Interviewer: The target is an LNS2/PITP domain-containing protein from Bacillota, possibly a single domain of it.

Target sequence: MYSVLVFIDGTICDQRNRIQFVDTPYFNSEDNILSDLPTGGSLKCMTELSSKYKLIYIGARPDSYVDITRKWLKKVGFPEGEVYLGENQEERMKIVLELKDKNDFIAGIGDRWDDNELHLAIGCKSIILKEWEPNWDTVRKYI

Starting minibinder: MSEEEFERLRELFAEYVREYEKSFLKLFDDLDEEAAREQGSLNILAILERFKARGLLPGLSEEDIERGKEEFLEEFFEIVREAAREEEEERRR

Backbone model:
């Protein structure tokens, strides 16, 4: 079974409702994280992909936030999948290089240059969507 | 940037695409031409934004990146197509 790497904030998670708390201790509070909305169309697309592929979620949150991130995914109704968090690009690169040895990645889905960099290092398709406002028909064309 | 510097940007871009050609070969499997050009342009943009973010070429502006996004698309596909032909020939051995 092929795997798909899916970035969280900006790609499937719209955290703009809590941007007013950036640079405060409240930005990553449980209540704020659980109040995030999915990006438009992401839930439907991820559900469709989960019938064909193993989904692996990766994000830029501190790695202590894995459990609350899983809770958010479940609350919104995203398919279950492994969750990995690296606060900086070096940590995320280490994560994906280890995952590359354990998975047959067909694609990565993200919204920025640093996502693209990870996908290229894996050697899979790199599908880049518009941050916060992704067009999921693009994903359907490629996988 | 100067035309000399822009030529260096083009060379750096081409080198990077060749380094990661396996990802780009997979990107074009079973594509229609319109979808391929759209994602090609987005990948070029991401690559050039990376060059800016990593400081690989001093003075790389958003205008230079937009110029490269438009001007490098055909070279991008030429590199990927040549890599695809080389992979197919290797498989026939």
């Amino acid at each position: 079974m092929y795997s798909v790497l899916v970035f969280i904030d900006g790609t499937i998670c719209d955290q703009r409702n809590r941007i007013q708390f950036v640079d405060t201790p409240y930005f990553n509070s449980e209540d704020n994280i659980l109040s995030d909305l999915p990006t438009g169309g992401s839930l439907k697309c991820m559900t469709e992909l989960s019938s064909k592929y193993k989904l692996i979620y990766i994000g830029a949150r501190p790695d202590s936030y894995v459990d609350i991130t899983r809770k958010w995914l479940k609350k919104v109704g995203f398919p279950e999948g492994e969750v990995y968090l690296g606060e900086n690009q070096e940590e995320r690169m280490k994560i994906v290089l280890e995952l590359k040895d354990k998975n047959d990645f067909i694609a990565g889905i993200g919204d920025r240059w640093d996502d693209n960099e990870l996908h290229l290092a894996i050697g899979c398709k790199s599908i880049i969507l518009k941050e916060w406002e992704p067009n999921w028909d693009t994903v359907r064309k490629y996988i | 940037m100067s035309e000399e510097e822009f030529e260096r940007l083009r060379e750096l871009f081409a080198e990077y695409v060749r380094e990661y050609e396996k990802s780009f070969l997979k990107l074009f499997d079973d594509l229609d031409e319109e979808a391929a050009r759209e994602q090609g342009s987005l990948n070029i943009l991401a690559i050039l934004e990376r060059f800016k973010a990593r400081g690989l070429l001093p003075g790389l502006s958003e205008e230079d990146i937009e110029r490269g996004k438009e001007e490098f698309l055909e070279e991008f596909f030429e590199i990927v197509r040549e890599a695809a032909r080389e992979e197919e020939e290797e498989r026939r051995r």

Designer: Every structure and binding effect here, however plausible, is computed rather than measured.

Interviewer: The binder's Leu42, in helix 2, grazes the target's Ile128. Categorise the predicted effect of Leu42→Arg: affinity-enhancing, affinity-reducing or affinity-neutral.

Designer: Strongly affinity-reducing, with no reliable bound pose predicted. A long, charged side chain probably sits poorly against that nonpolar isoleucine. The starting design remains the baseline.

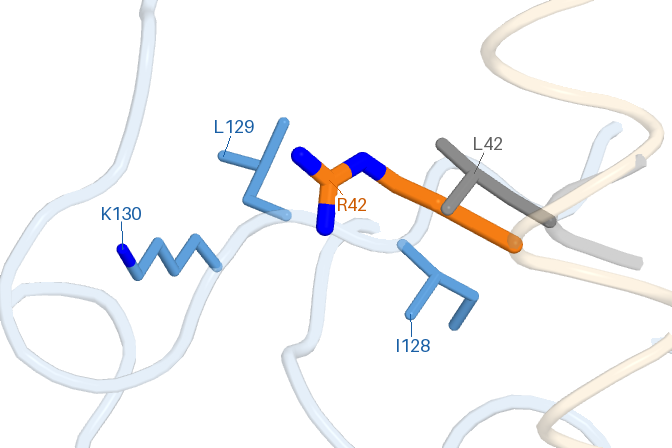
Leu42→Arg near the target's Ile128, Leu129 and Lys130, with the old side chain gray, the new one orange and target residues blue. In every panel, a dashed line is a polar contact in that particular model; some don't hold up in repeat predictions, and the text doesn't count them.

Interviewer: The binder's loop residue Leu31 rests on the target's Tyr142. In helix 2, Ala46 meets the target's Trp113 and Asn116, and Ala53 meets Trp113. Is predicted binding better or worse after Leu31→Tyr, Ala46→Gln and Ala53→Arg together?

Designer: Much worse, apparently, and no convincing complex forms. Each edit adds bulk at an existing contact, so crowding is plausible, but I can't single one out.

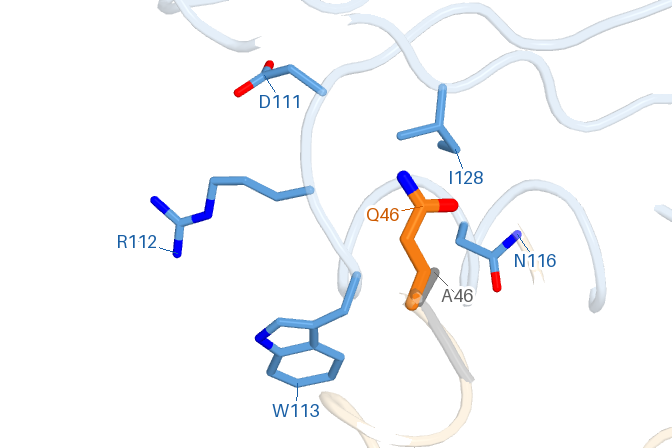
Ala46→Gln, overlaid on the earlier pose, near the target's Trp113 and Asn116.

Interviewer: Now take Leu42→Val, Arg50→Met and Arg67→Ala. The binder's Leu42 brushes the target's Ile128, Arg50 lies against Trp113 and forms a salt bridge with Glu117, and Arg67, in helix 3, has no lasting contact. Real talk, is this bad news for binding?

Designer: No, good news: predicted binding rises, and this becomes the baseline. Val42 settles against Ile128, Met50 keeps Trp113 but gives up the salt bridge, and Ala67 stays out of contact. The binder's Ala35 loses a backbone hydrogen bond to the target's Tyr142, and Gln39 leaves the target's Thr138. Better nonpolar packing may outweigh those losses, though no edit can take the credit alone.

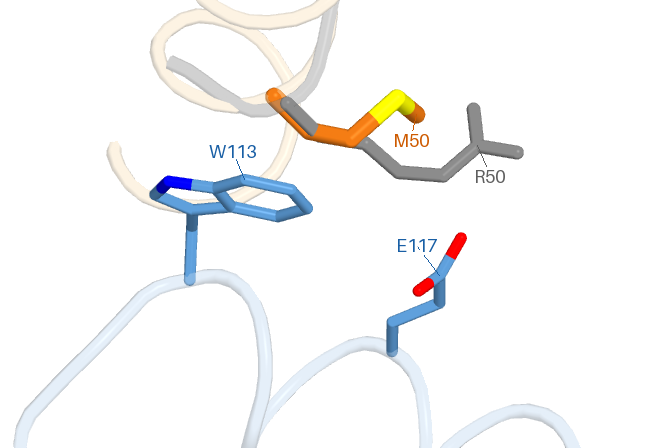
Arg50→Met beside the target's Trp113 and Glu117.

Interviewer: The binder's Arg54, in helix 2, touches the target's Trp113 and pairs with Glu117. How does Arg54→Gly stack up against the baseline on predicted binding?

Designer: Far behind it, without a trustworthy pose. Glycine removes the charge and the packing surface, and it tends to loosen helices.

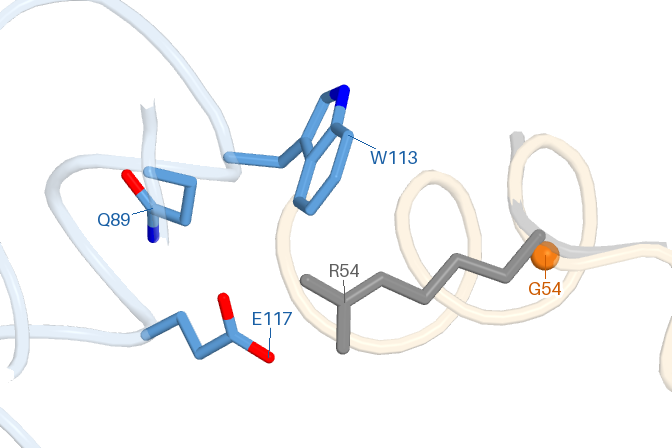
Arg54→Gly, overlaid on the earlier pose, near the target's Gln89, Trp113 and Glu117.

Interviewer: Starting again from that arginine and its contacts, how would you categorise Arg54→Val?

Designer: Strongly affinity-reducing in the prediction, again with no dependable pose. Valine offers some nonpolar surface but has neither reach nor charge. The common loss is probably the salt bridge to the target's Glu117, which the baseline's Met50 cannot supply.

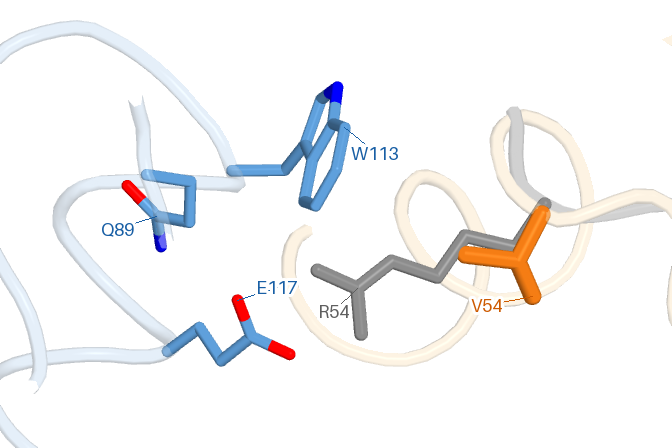
Arg54→Val, overlaid on the earlier pose, near the target's Gln89, Trp113 and Glu117.

Interviewer: The binder's Ile47, also in helix 2, only skims the target's Asn116. Should it bind better or worse after Ile47→Asn?

Designer: Far worse, by prediction, and the binder finds no clear placement. That faint contact hardly explains it. Isoleucine may support the binder's own core or the nonpolar surface near the target's Leu120, jobs that suit a polar asparagine poorly.

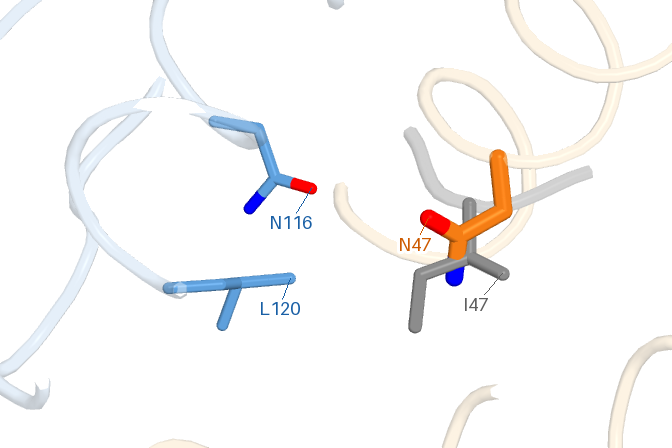
Ile47→Asn near the target's Asn116 and Leu120.

Interviewer: The binder's Asn43, in helix 2, hydrogen-bonds to the target's Asn116. Is Asn43→Lys bad news?

Designer: Yes, predicted binding suffers badly, and the pose becomes uncertain. Asparagine's short amide can both donate and accept hydrogen bonds. Lysine only donates, and probably overshoots the partner while bringing a charge into a tight space.

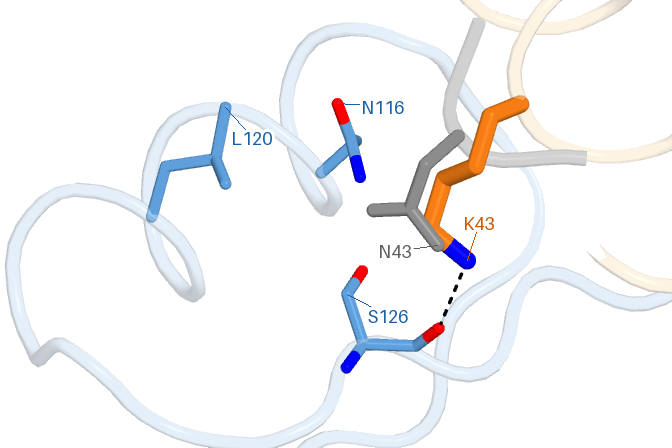
Asn43→Lys near the target's Asn116, Leu120 and Ser126.

Interviewer: In helix 1, the binder's Asp30 forms a salt bridge with the target's Lys125. How does Asp30→Phe compare with the baseline?

Designer: Behind it in predicted binding. Phe30 leans on Lys125 but cannot pair with its charge. The binder's Tyr16 also leaves the target's Leu120, and Ser23 loses both its contact with Gly123 and its hydrogen bond to the Cys124 backbone. Losing the bridge may let helix 1 shift.

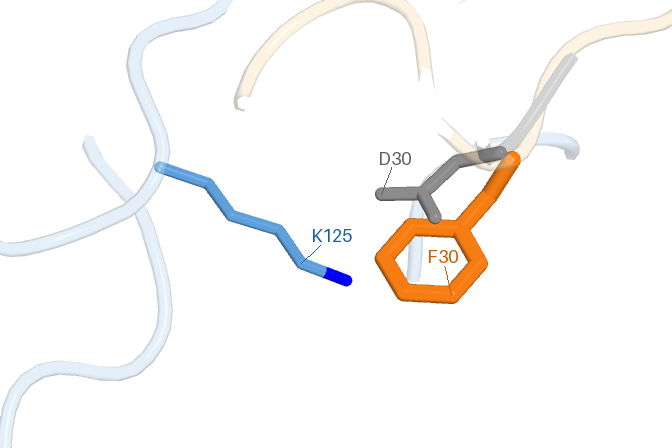
Asp30→Phe beside the target's Lys125, with the old binder overlaid on the new pose.

Interviewer: The binder's Leu27, in the same helix, makes glancing contact with the target's Lys125. Which category fits Leu27→Lys?

Designer: It is predicted to be strongly affinity-reducing, with no credible complex. The edit puts a positive charge beside another, and may also remove nonpolar packing that steadies the binder.

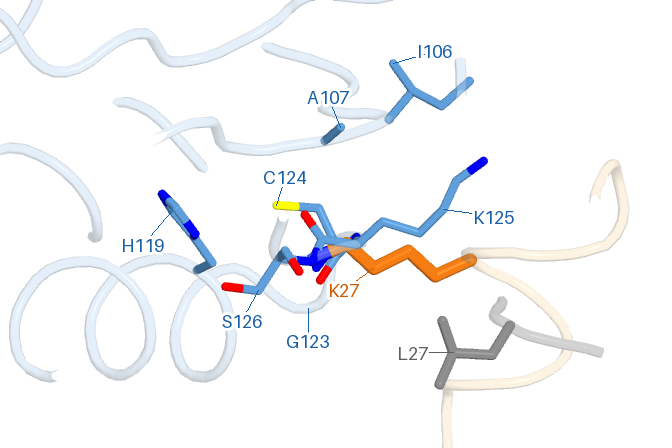
Leu27→Lys, overlaid on the earlier pose, near the target's His119, Cys124 and Lys125.

Interviewer: The binder's Glu49, in helix 2, lies against the target's Trp113. Better or worse after Glu49→Val?

Designer: Neither, predicted binding is similar, so the baseline keeps Glu49. Valine touches the same ring, which suggests that the contact depends on side-chain carbons more than on charge.

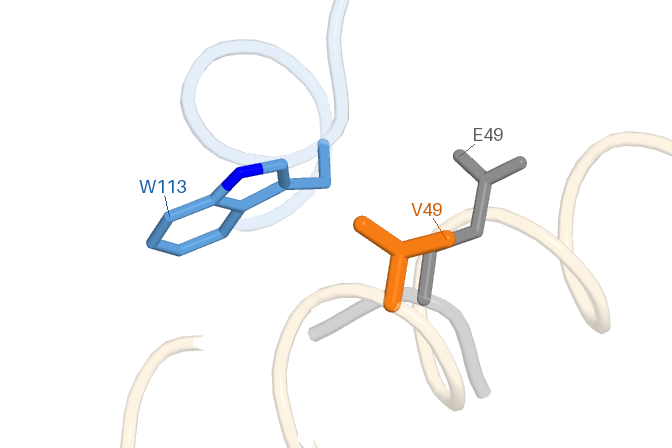
Glu49→Val beside the target's Trp113.

Interviewer: The binder's Glu34, early in helix 2, has no persistent target contact. Does Glu34→Ala spell trouble?

Designer: No, the prediction is neutral, and the edit isn't kept. Alanine makes no lasting contact either, as you might expect at an exposed position. The binder's Ser23 gains a hydrogen bond to the backbone of the target's Leu120, without evident benefit.

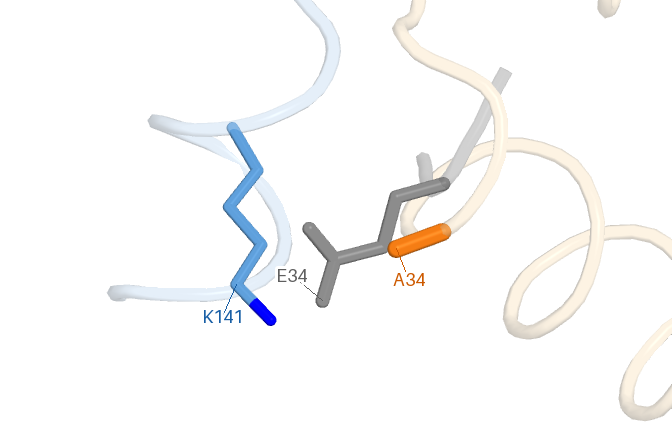
Glu34→Ala near the target's Lys141.

Interviewer: In the baseline, the binder's Ser23, in helix 1, touches the target's Leu120 and Gly123 and hydrogen-bonds to the Cys124 backbone. How does Ser23→Thr stack up?

Designer: Roughly level in predicted binding, so serine stays. Thr23 retains only the Gly123 contact. The extra methyl seems tolerated, and that hydrogen bond appears dispensable.

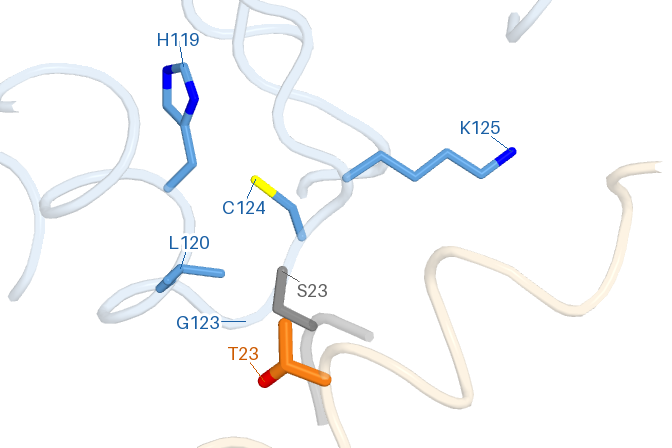
Ser23→Thr near the target's Leu120, Gly123 and Cys124.

Interviewer: The binder's Glu38, in helix 2, makes a salt bridge with the target's Lys141 and a hydrogen bond to Tyr142. Categorise Glu38→Phe.

Designer: Affinity-neutral, as modelled, and it isn't carried forward. Phe38 loses both interactions and just brushes Tyr142. They may be exposed to water, where polar pairings often add little.

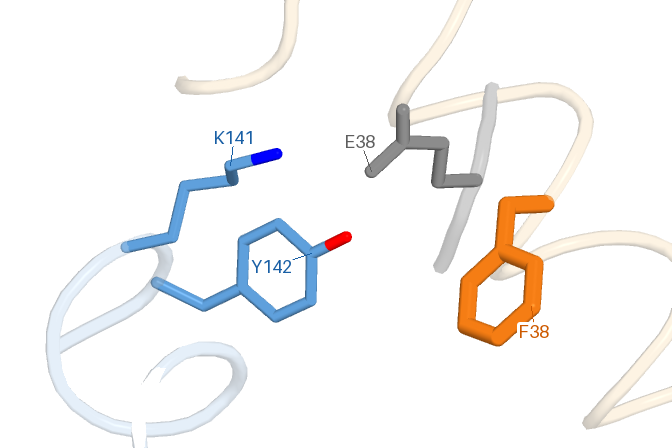
Glu38→Phe near the target's Lys141 and Tyr142.

Interviewer: The binder's Glu19, in helix 1, has no stable contact with the target. Would it bind better or worse after Glu19→Lys?

Designer: Better, the prediction says, making this the new baseline. Lys19 has no stable contact either. The binder's Ser23 switches its hydrogen bond from the backbone of the target's Cys124 to that of Leu120, while Tyr16 leaves Leu120. These contacts don't explain the gain, though the charge reversal might act indirectly.

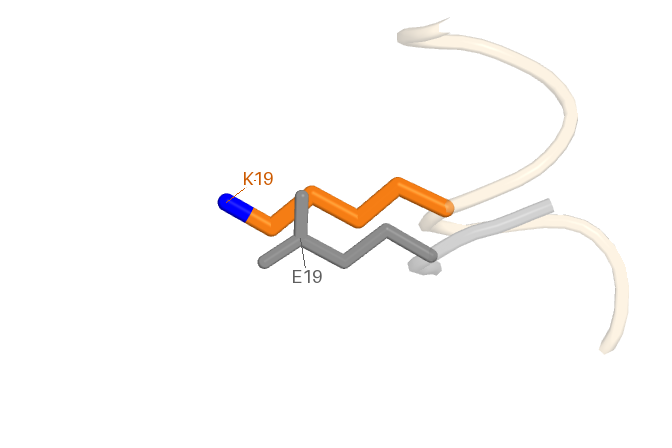
Glu19→Lys, with no target residue close enough to be drawn.

Interviewer: The binder's Ala35, near the start of helix 2, sits against the target's Tyr142. Frankly, is Ala35→Asp bad news?

Designer: No, very good news: predicted binding rises sharply, and the edit joins the baseline. Asp35 lies against the target's Lys141 and forms a salt bridge with it, while the binder's Glu38 loses its own. The shorter acid may hold that lysine in a better position.

Helix 1 adjusts too. Its Tyr20 gains the target's Ala121, Lys22 reaches Gly123, Ser23 bonds to the Cys124 backbone again instead of Leu120, and Leu27 leaves Lys125. The benefit may therefore extend beyond the new bridge.

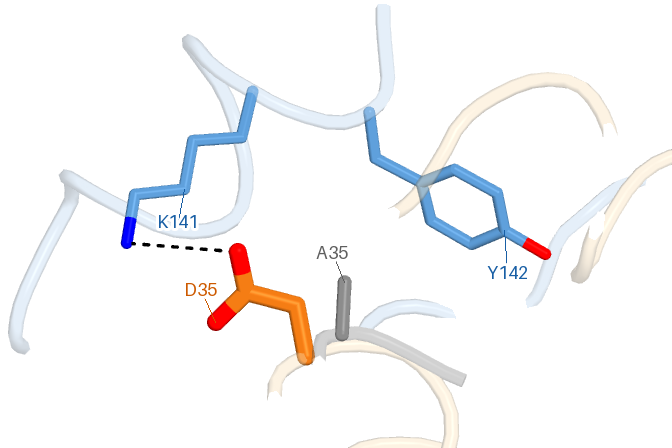
Ala35→Asp beside the target's Lys141 and Tyr142.

Interviewer: The binder's Phe24, in helix 1, and Ile47 both now rest on the target's Leu120, and Ala53 rests on Trp113. Where do Phe24→Lys, Ile47→Val and Ala53→Leu together stand against the baseline?

Designer: Far behind it in predicted binding, with no well-defined pose. Lysine brings charge to a nonpolar patch, valine shortens a packing side chain, and leucine may crowd the tryptophan. Any of them could be responsible.

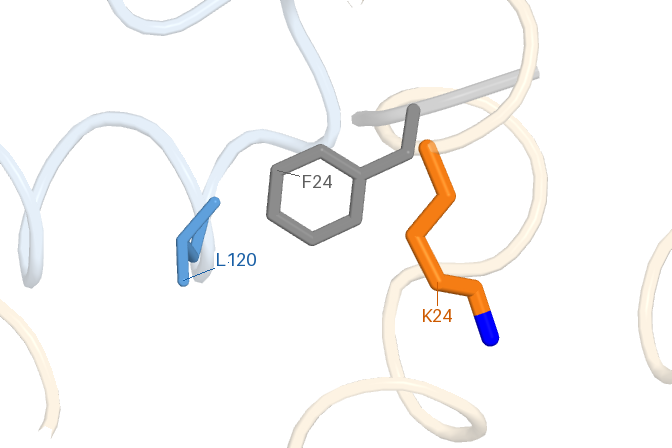
Phe24→Lys, overlaid on the earlier pose, beside the target's Leu120.

Interviewer: The binder's Asp35 lies along the target's Lys141 and pairs with its charge. How do you classify Asp35→Trp?

Designer: Strongly affinity-reducing, by prediction. Trp35 touches Lys141 and Tyr142, and its backbone hydrogen-bonds to Tyr142, but the salt bridge is gone. The binder's Tyr20 and Lys22 lose the target's Ala121 and Gly123, and Asp30 loses its bridge to Lys125. With aspartate ahead of both alanine and tryptophan, a compact negative charge seems to matter more here than surface area.

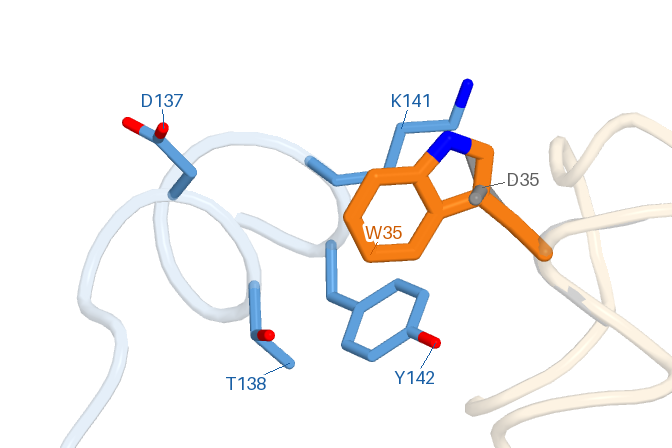
Asp35→Trp near the target's Thr138, Lys141 and Tyr142.

Interviewer: The binder's Arg54 still pairs with the target's Glu117. Better or worse after Arg54→Phe?

Designer: Predicted binding is much worse, and no reliable pose emerges. Even with the target's Trp113 nearby, an aromatic ring is no substitute. Glycine, valine and phenylalanine differ widely in size but all lack a positive charge, which points to the salt bridge.

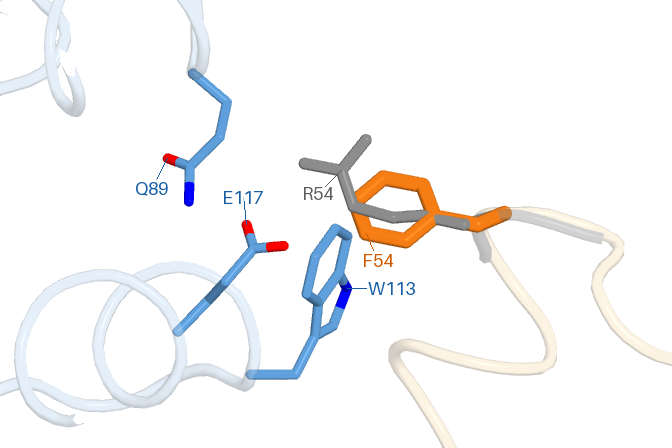
Arg54→Phe, overlaid on the earlier pose, near the target's Gln89, Trp113 and Glu117.

Interviewer: The binder's Tyr20, in helix 1, covers the target's Leu120 and Ala121. In helix 2, Arg37 has no regular contact and Met50 meets Trp113. Are Tyr20→His, Arg37→Leu and Met50→Leu together bad news?

Designer: Yes, predicted binding suffers heavily, so the baseline stands. His20 touches Leu120 and hydrogen-bonds to its backbone but loses Ala121. Leu37 stays out of contact, and Leu50 meets Trp113 and Glu117.

Elsewhere, the binder's Tyr16 regains the target's Leu120, Ser23 touches Gly123, and Lys26 bonds to the Gly123 backbone. The binder's Lys22, Asp30 and Leu31 lose the target's Gly123, Tyr142 and Lys141, respectively. The interface may have shifted to a poorer fit, but I can't assign that to one edit.

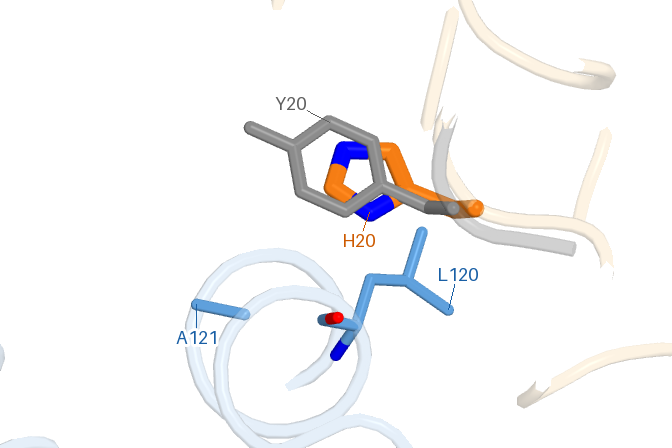
Tyr20→His beside the target's Leu120 and Ala121.

Interviewer: Which design comes out best overall?

Designer: The one carrying Leu42→Val, Arg50→Met, Arg67→Ala, Glu19→Lys and Ala35→Asp. It is predicted to bind far better than the start, with a confidently modelled interface.

Final sequence: MSEEEFERLRELFAEYVRKYEKSFLKLFDDLDEEDAREQGSVNILAILEMFKARGLLPGLSEEDIEAGKEEFLEEFFEIVREAAREEEEERRR

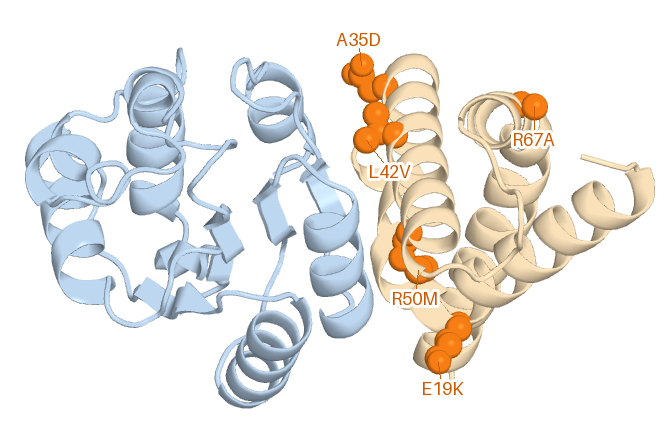
The whole final complex, with the target pale blue, the binder pale orange and side chains that differ from the start as orange spheres.

Interviewer: So what does this target want from a binder?

Designer: The predictions favor nonpolar packing flanked by matched charges. The binder's Tyr20, Phe24 and Ile47 cover the target's Leu120, and Val42 meets Ile128. Against the target's Trp113, they favor Met50 with small alanines at binder positions 46 and 53, although that evidence comes from combined edits.

The clearest preferences are polar: the binder's Arg54 for the target's Glu117, Asp35 for Lys141, Asp30 for Lys125, and the short amide of Asn43 for Asn116. Lysine is favored over glutamate at binder position 19, for reasons the contacts leave open, while positions 23, 34, 38 and 49 tolerate the edits tried.

The predictions argue against long, positive side chains at binder positions 27, 42 and 43, a polar residue at 47, and trading the salt bridges at 30, 35 or 54 for aromatic bulk. They also caution against dismissing light contacts, since Leu27, Leu42 and Ile47 all look marginal yet prove sensitive to charged or polar replacements.